# Nanobody side chains against an MqsA family antitoxin

The target was a type II toxin-antitoxin system MqsA family antitoxin from a Chloroflexota bacterium.

Target sequence: MDTQEEKMMSCSFCGGELEERLVQHEYRWEGKLFVFEDIPARVCRQCGEKYFDAKVVKAMERAVLCQLKPKRILQVPLFSYSEVAVA

Starting nanobody, numbered sequentially along the chain: QVQLQESGGGLVQAGGSLRLSCAASGSTSGISFTGWYRQAPGKEREFVAGIFSDGSTVYADSVKGRFTISRDNDTVYLQMNSLKPEDTAVYYCAAFERDRDGGGTLYIYWGQGTQVTVSS

Computed backbone of the complex, before any changes:
Amino acid sequence: MDTQEEKMMSCSFCGGELEERLVQHEYRWEGKLFVFEDIPARVCRQCGEKYFDAKVVKAMERAVLCQLKPKRILQVPLFSYSEVAVA
Amino acid sequence: QVQLQESGGGLVQAGGSLRLSCAASGSTSGISFTGWYRQAPGKEREFVAGIFSDGSTVYADSVKGRFTISRDNDTVYLQMNSLKPEDTAVYYCAAFERDRDGGGTLYIYWGQGTQVTVSS
Repeated sequence: MDTQEEKMMSCSFCGGELEERLVQHEYRWEGKLFVFEDIPARVCRQCGEKYFDAKVVKAMERAVLCQLKPKRILQVPLFSYSEVAVA
Repeated sequence: QVQLQESGGGLVQAGGSLRLSCAASGSTSGISFTGWYRQAPGKEREFVAGIFSDGSTVYADSVKGRFTISRDNDTVYLQMNSLKPEDTAVYYCAAFERDRDGGGTLYIYWGQGTQVTVSS
């Protein structure tokens, strides 16, 4: 068997080239928003689609599902459309 | 598509033990994580212990050293030793399945809950 994980070389959505970088990622679970920073991802240079290795996904799931203590709590502005609509 | 049946709850004296079971049925091959959560009256549901499909386990600090989670096929067990009155709660089993198409959606299946009451 190959001893190295083969990485996706091209975007499965648009065919563009992937580059590795750290990203911010938002995760929604049961009506709550979780924000992760410095997440390793392969990102399409053409369309911006993000791809994560299985171990990275597991780490994010562990934080959410096991209620790990977050670094900090963010305050996020919330708008309803009725308050911002132009008559 | 996944059904969970908890069992093993009841009334026990402080210092005693109980073993909870969570039997999963249906399309269980996609489950990536199974966990126990508990909710006492007037409190939010809190994480207790969980097990990933690769066998790795996680425990809340409040139960570490007293509770042990394990899995045998589609049944997840929670061995609860040295029980304290503050462990009194309804215990829920939950199974989590990741969307196969990579959309980032996490599907959740909850059991009905089983009451654990620890008397002093």

Every structure and effect described here was computed rather than measured, and rests on a prediction of how well the two proteins fit together.

## CDR1 and CDR3 beside the target's helix

The first design, R98Y+D101G+G103F, was a poorer predicted binder than the starting nanobody. Binder R98 had formed a salt bridge with target E61, while D101 and G103 had no stable contacts. The new complex could not be modelled reliably. Losing the charge pair was a plausible cause, though the swaps were not separated.

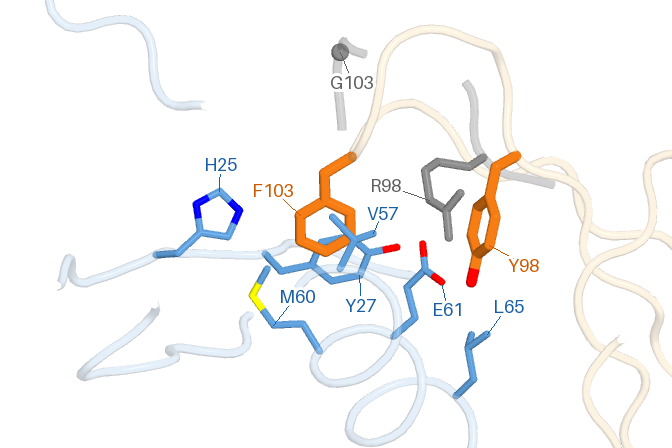
R98Y and G103F near target H25, Y27, V57 and E61, with old side chains in gray, new ones in orange and target residues in blue. In every panel, a dashed line is a polar contact in that particular model; the text follows the consensus of the predictions, so the two can differ.

S32I left predicted affinity about the same. The serine had no consistent partner, and isoleucine only grazed target E61, a charged residue with little to offer a hydrocarbon side chain. The starting nanobody remained the parent sequence.

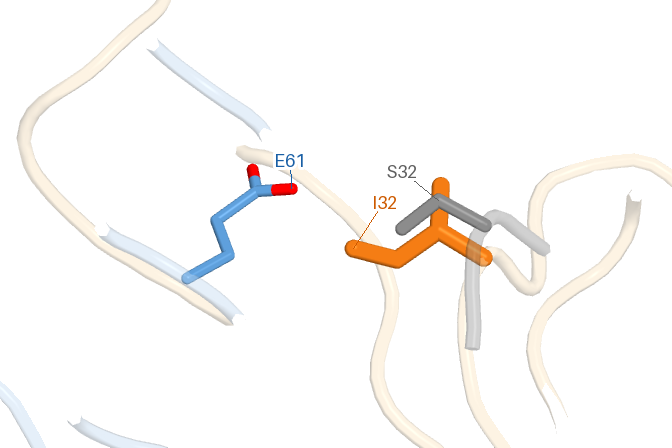
S32I beside target E61.

T105S also made no appreciable difference to predicted binding. Neither small hydroxyl side chain held a contact with the target. Neighboring binder L106 gained packing against target W29, but the swap was not kept.

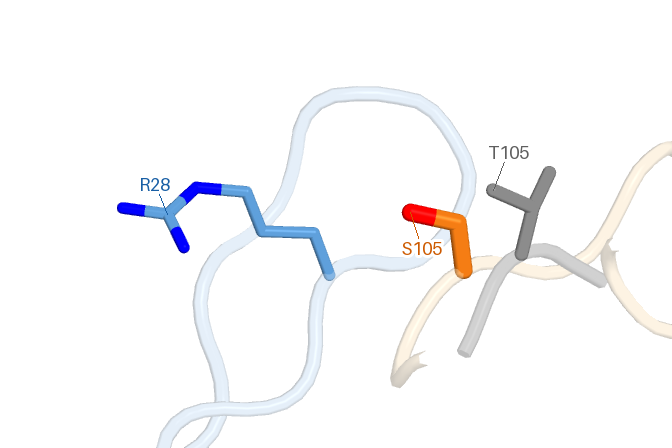
T105S near target R28.

F33Y+F96Y+R98Y was expected to reduce affinity. Binder F33 had rested on target L65 and C66, and binder F96 on W29 and L65. The design added hydroxyls to these nonpolar contacts and again removed the salt bridge to E61. Any of these changes might have mattered, and the resulting model was too uncertain to tell.

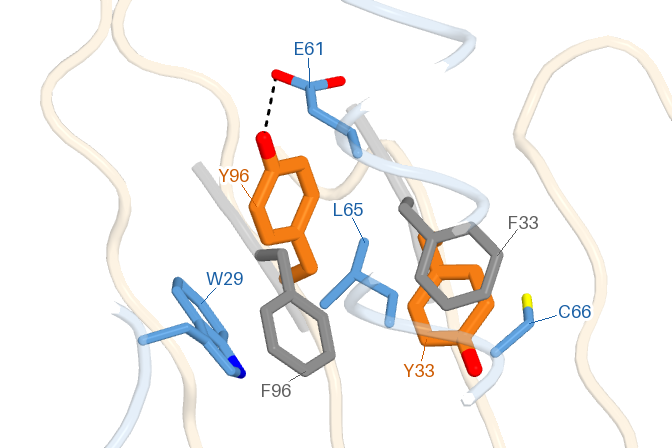
F96Y and F33Y with target W29, E61, L65 and C66.

## Charged and nonpolar contacts along the helix

D54L gave a far poorer predicted binder. In CDR2, D54 had made a salt bridge with target K58, and with leucine no dependable binding arrangement emerged. Leucine is close to aspartate in size but can neither balance a charge nor accept a hydrogen bond, so this lone swap suggested that the charge pair was important.

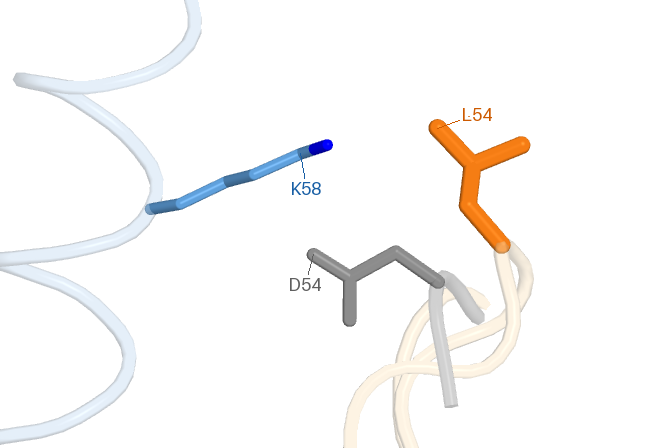
D54L beside target K58.

L106Y was expected to reduce affinity as well. Binder L106 had lain against target E61 and L65, whereas the tyrosine design could not be placed with confidence. The larger, rigid ring may not have fitted a space that suited leucine.

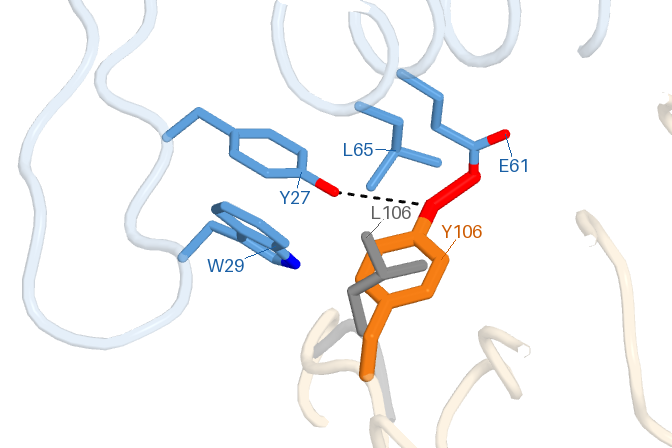
L106Y among target Y27, W29, E61 and L65.

V58D was expected to enhance affinity. Binder V58 had packed against target R62 and C66. Aspartate preserved that packing and added a salt bridge to R62, so the gain probably came from giving the arginine a complementary charge with little change in bulk. This design became the parent sequence.

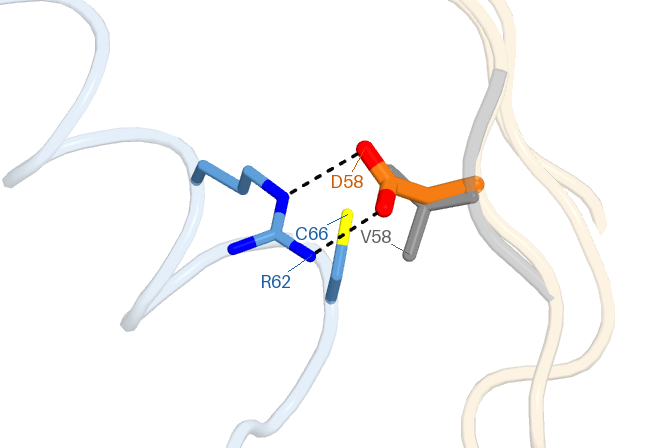
V58D with target R62 and C66.

## The CDR3 tip and the surrounding contacts

With G103L, predicted affinity stayed roughly level with that of the new parent sequence. Glycine had only brushed target H25, while leucine reached the target's F52 and V57. The contacts did not explain why this extra nonpolar packing brought no benefit, and the swap was dropped.

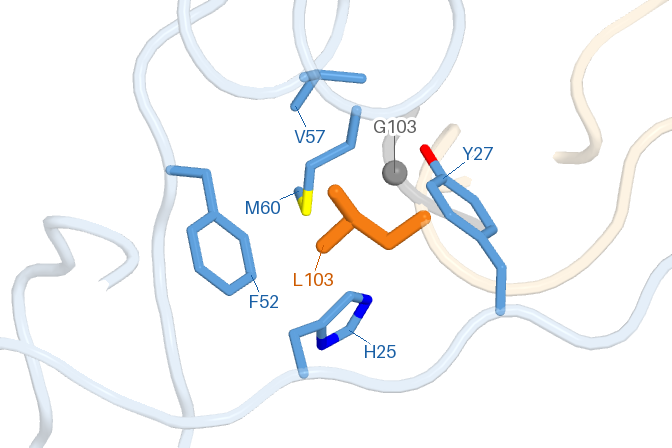
G103L near target H25, Y27, F52, V57 and M60.

D58E+F96Y+G104L was a comparable predicted binder and was not retained. Glutamate kept the packing on target R62 and C66 and the salt bridge, suggesting that either acid could serve. Binder Y96 held on to target L65 but lost W29. At binder position 104, glycine had skimmed target Y27, and leucine made only glancing contact with H25 and Y27.

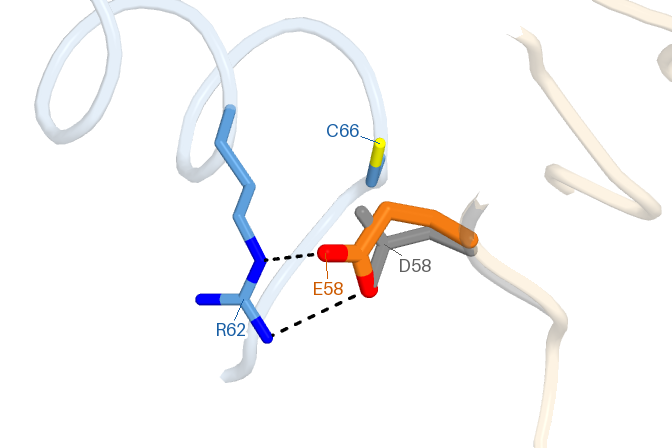
D58E with target R62 and C66.

F33N+F52H+I108L was expected to reduce affinity sharply. In the parent sequence, binder F33 had covered target L65 and C66, binder F52 had lain along K58 and R62, and I108 had touched W29 and E30. The new design yielded no trustworthy complex. Replacing both phenylalanines with more polar residues may have removed too much nonpolar packing, although a part for I108L could not be excluded.

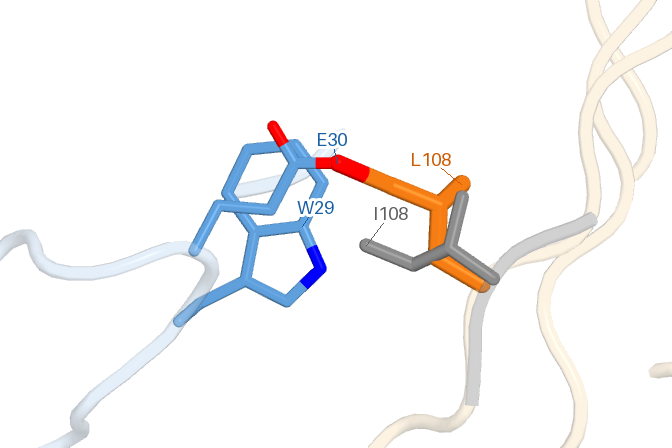
I108L beside target W29 and E30.

F96V had little effect on predicted affinity. The smaller valine still touched target L65 but no longer reached W29, and binder F52 picked up contact with target C66. An aromatic ring therefore seemed unnecessary at position 96. The parent sequence stayed as it was.

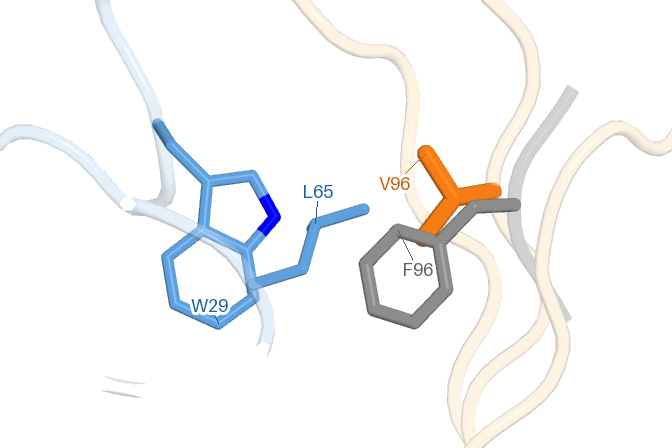
F96V with target W29 and L65.

G103S left predicted binding essentially unchanged too. Glycine's faint contact with target H25 disappeared, and serine found no lasting partner. Since glycine, leucine and serine fared alike, this position appeared to contribute little, and glycine stayed.

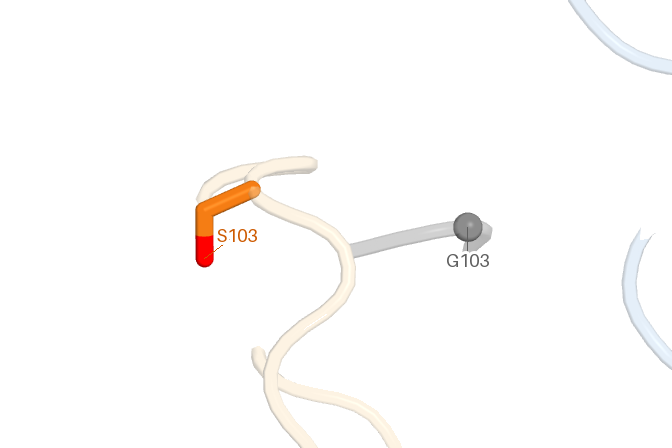
G103S, with the old binder laid onto the new pose and no target residue close enough to be drawn.

## The target's strand around W29 and the CDR2 contacts

S32I+F96V+I108D produced a better predicted binder. As before, binder I32 only grazed target E61, and V96 kept L65 while giving up W29. At position 108, isoleucine's packing on target W29 and E30 gave way to a hydrogen bond from aspartate to W29, at the price of a negative charge close to E30. Elsewhere, binder Y37 gained packing on W29 and binder F52 on C66, while L106 lost E61.

S32I and F96V had each been neutral alone, which made I108D a likely contributor, but the swaps may have worked together. All three entered the parent sequence.

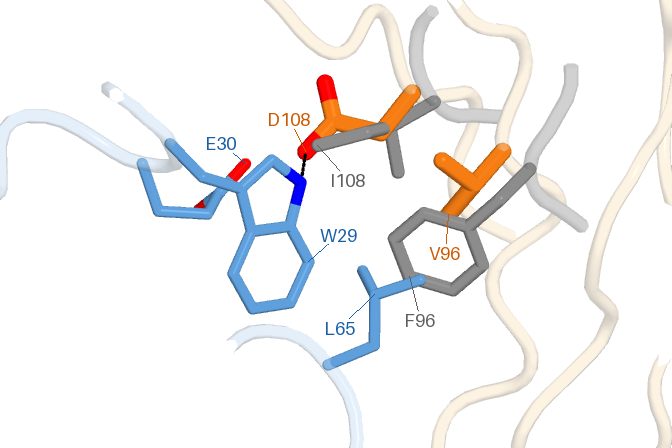
I108D and F96V with target W29, E30 and L65.

S56D was not expected to shift affinity appreciably. Binder S56 had hydrogen-bonded to target K58, and aspartate replaced that bond with packing and a salt bridge. Because binder D54 already paired with this lysine, a second acid may have had little to add. Serine was retained.

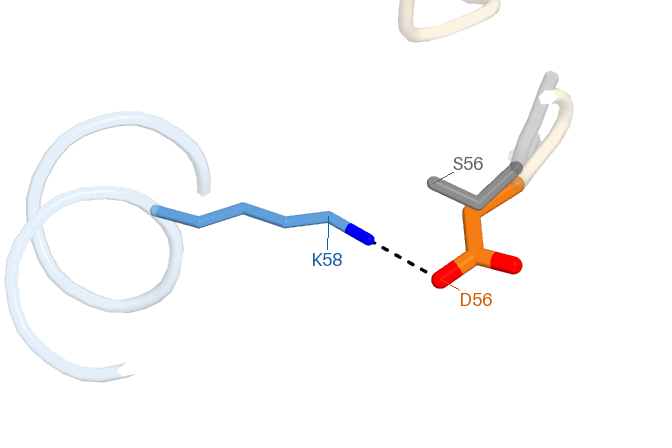
S56D beside target K58.

D58W+G102M+D108I was a much poorer predicted binder. Tryptophan still lay against target R62 and C66 but could not form the salt bridge, and isoleucine traded the hydrogen bond to target W29 for packing. Binder position 102 had no steady contact as either glycine or methionine. Binder F52 also lost target C66, and G104 lost a backbone hydrogen bond that the parent sequence made with target R28. The combined loss of polar contacts probably outweighed anything the nonpolar side chains supplied.

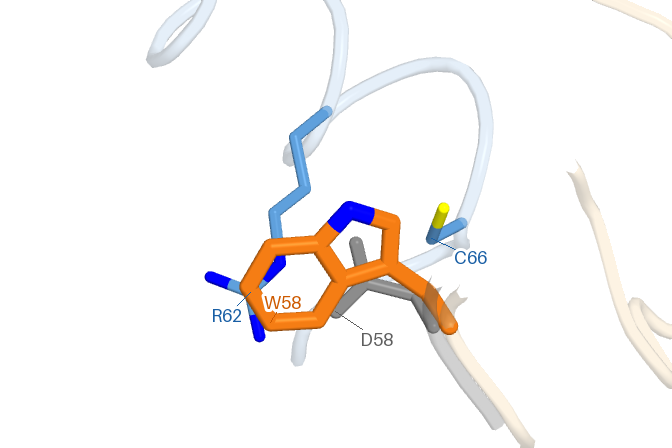
D58W with target R62 and C66.

For F33M+G104V+D108H, the expected result was a large reduction in affinity. Methionine kept target L65 but lost the C66 contact that binder F33 had made. Valine preserved the backbone bond from position 104 to target R28. Histidine removed the like-charge pairing and both packed and hydrogen-bonded with target E30, but gave up the bond to W29. The lost C66 and W29 contacts were both plausible causes.

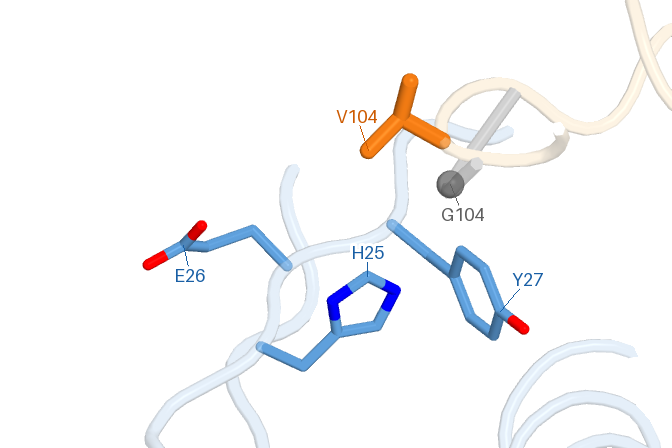
G104V near target H25, E26 and Y27.

D108T was expected to enhance affinity. Threonine kept the hydrogen bond to target W29 without placing a negative charge next to target E30. As this swap was made alone, relief of that repulsion was the simplest explanation. It was carried into the parent sequence.

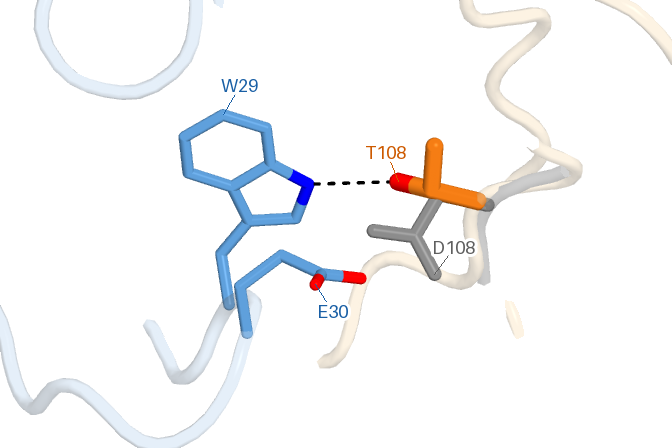
D108T with target W29 and E30.

F33Y+S56N+G104D gave a poorer predicted binder. Binder Y33 touched target L65 but not C66, N56 lost serine's hydrogen bond to target K58, and binder F52 no longer packed on that lysine. D104 retained the backbone bond to target R28 and added a salt bridge to it, but this apparently did not make up for the losses along the helix. None of the swaps was kept.

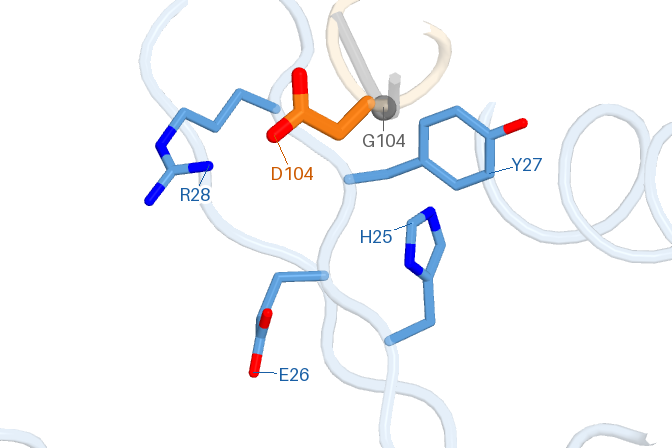
G104D near target H25, E26, Y27 and R28.

## The whole interface

The best design carried S32I+V58D+F96V+I108T relative to the starting nanobody. It was a far better predicted binder, and its interface was modelled with confidence.

Its sequence was: QVQLQESGGGLVQAGGSLRLSCAASGSTSGIIFTGWYRQAPGKEREFVAGIFSDGSTDYADSVKGRFTISRDNDTVYLQMNSLKPEDTAVYYCAAVERDRDGGGTLYTYWGQGTQVTVSS

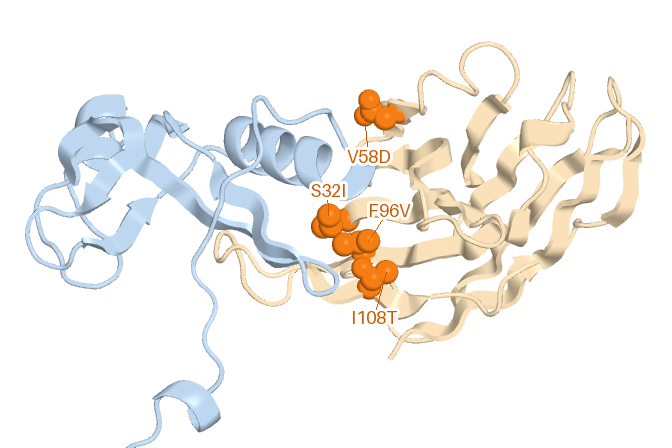
The whole complex, with the target in pale blue, the binder in pale orange and side chains that differ from the start as orange spheres.

The predictions favored a binder that matched the charges along the target's helix: D54 for target K58, an acid at position 58 for target R62, and R98 for target E61. They also favored nonpolar cover beside those pairs, with binder F33 on L65 and C66, F52 on K58, R62 and C66, and L106 on Y27, W29, V64 and L65. Valine sufficed at position 96. The binder's framework took part too, with Y37 and F47 hydrogen-bonding to target L65 and Q67, and W110 to E30.

Along the target's strand, binder G104 and L106 made backbone hydrogen bonds with R28, and the preferred residue at position 108 was a small, uncharged one that could hydrogen-bond to W29. Extra contacts from positions 56 and 103 brought no predicted gain.

The predictions argued against removing the charge of binder D54, enlarging L106 to tyrosine, or leaving an acid beside target E30. Every design that replaced binder F33, F52 or R98 also fared worse, although those swaps were only tried in combination with others.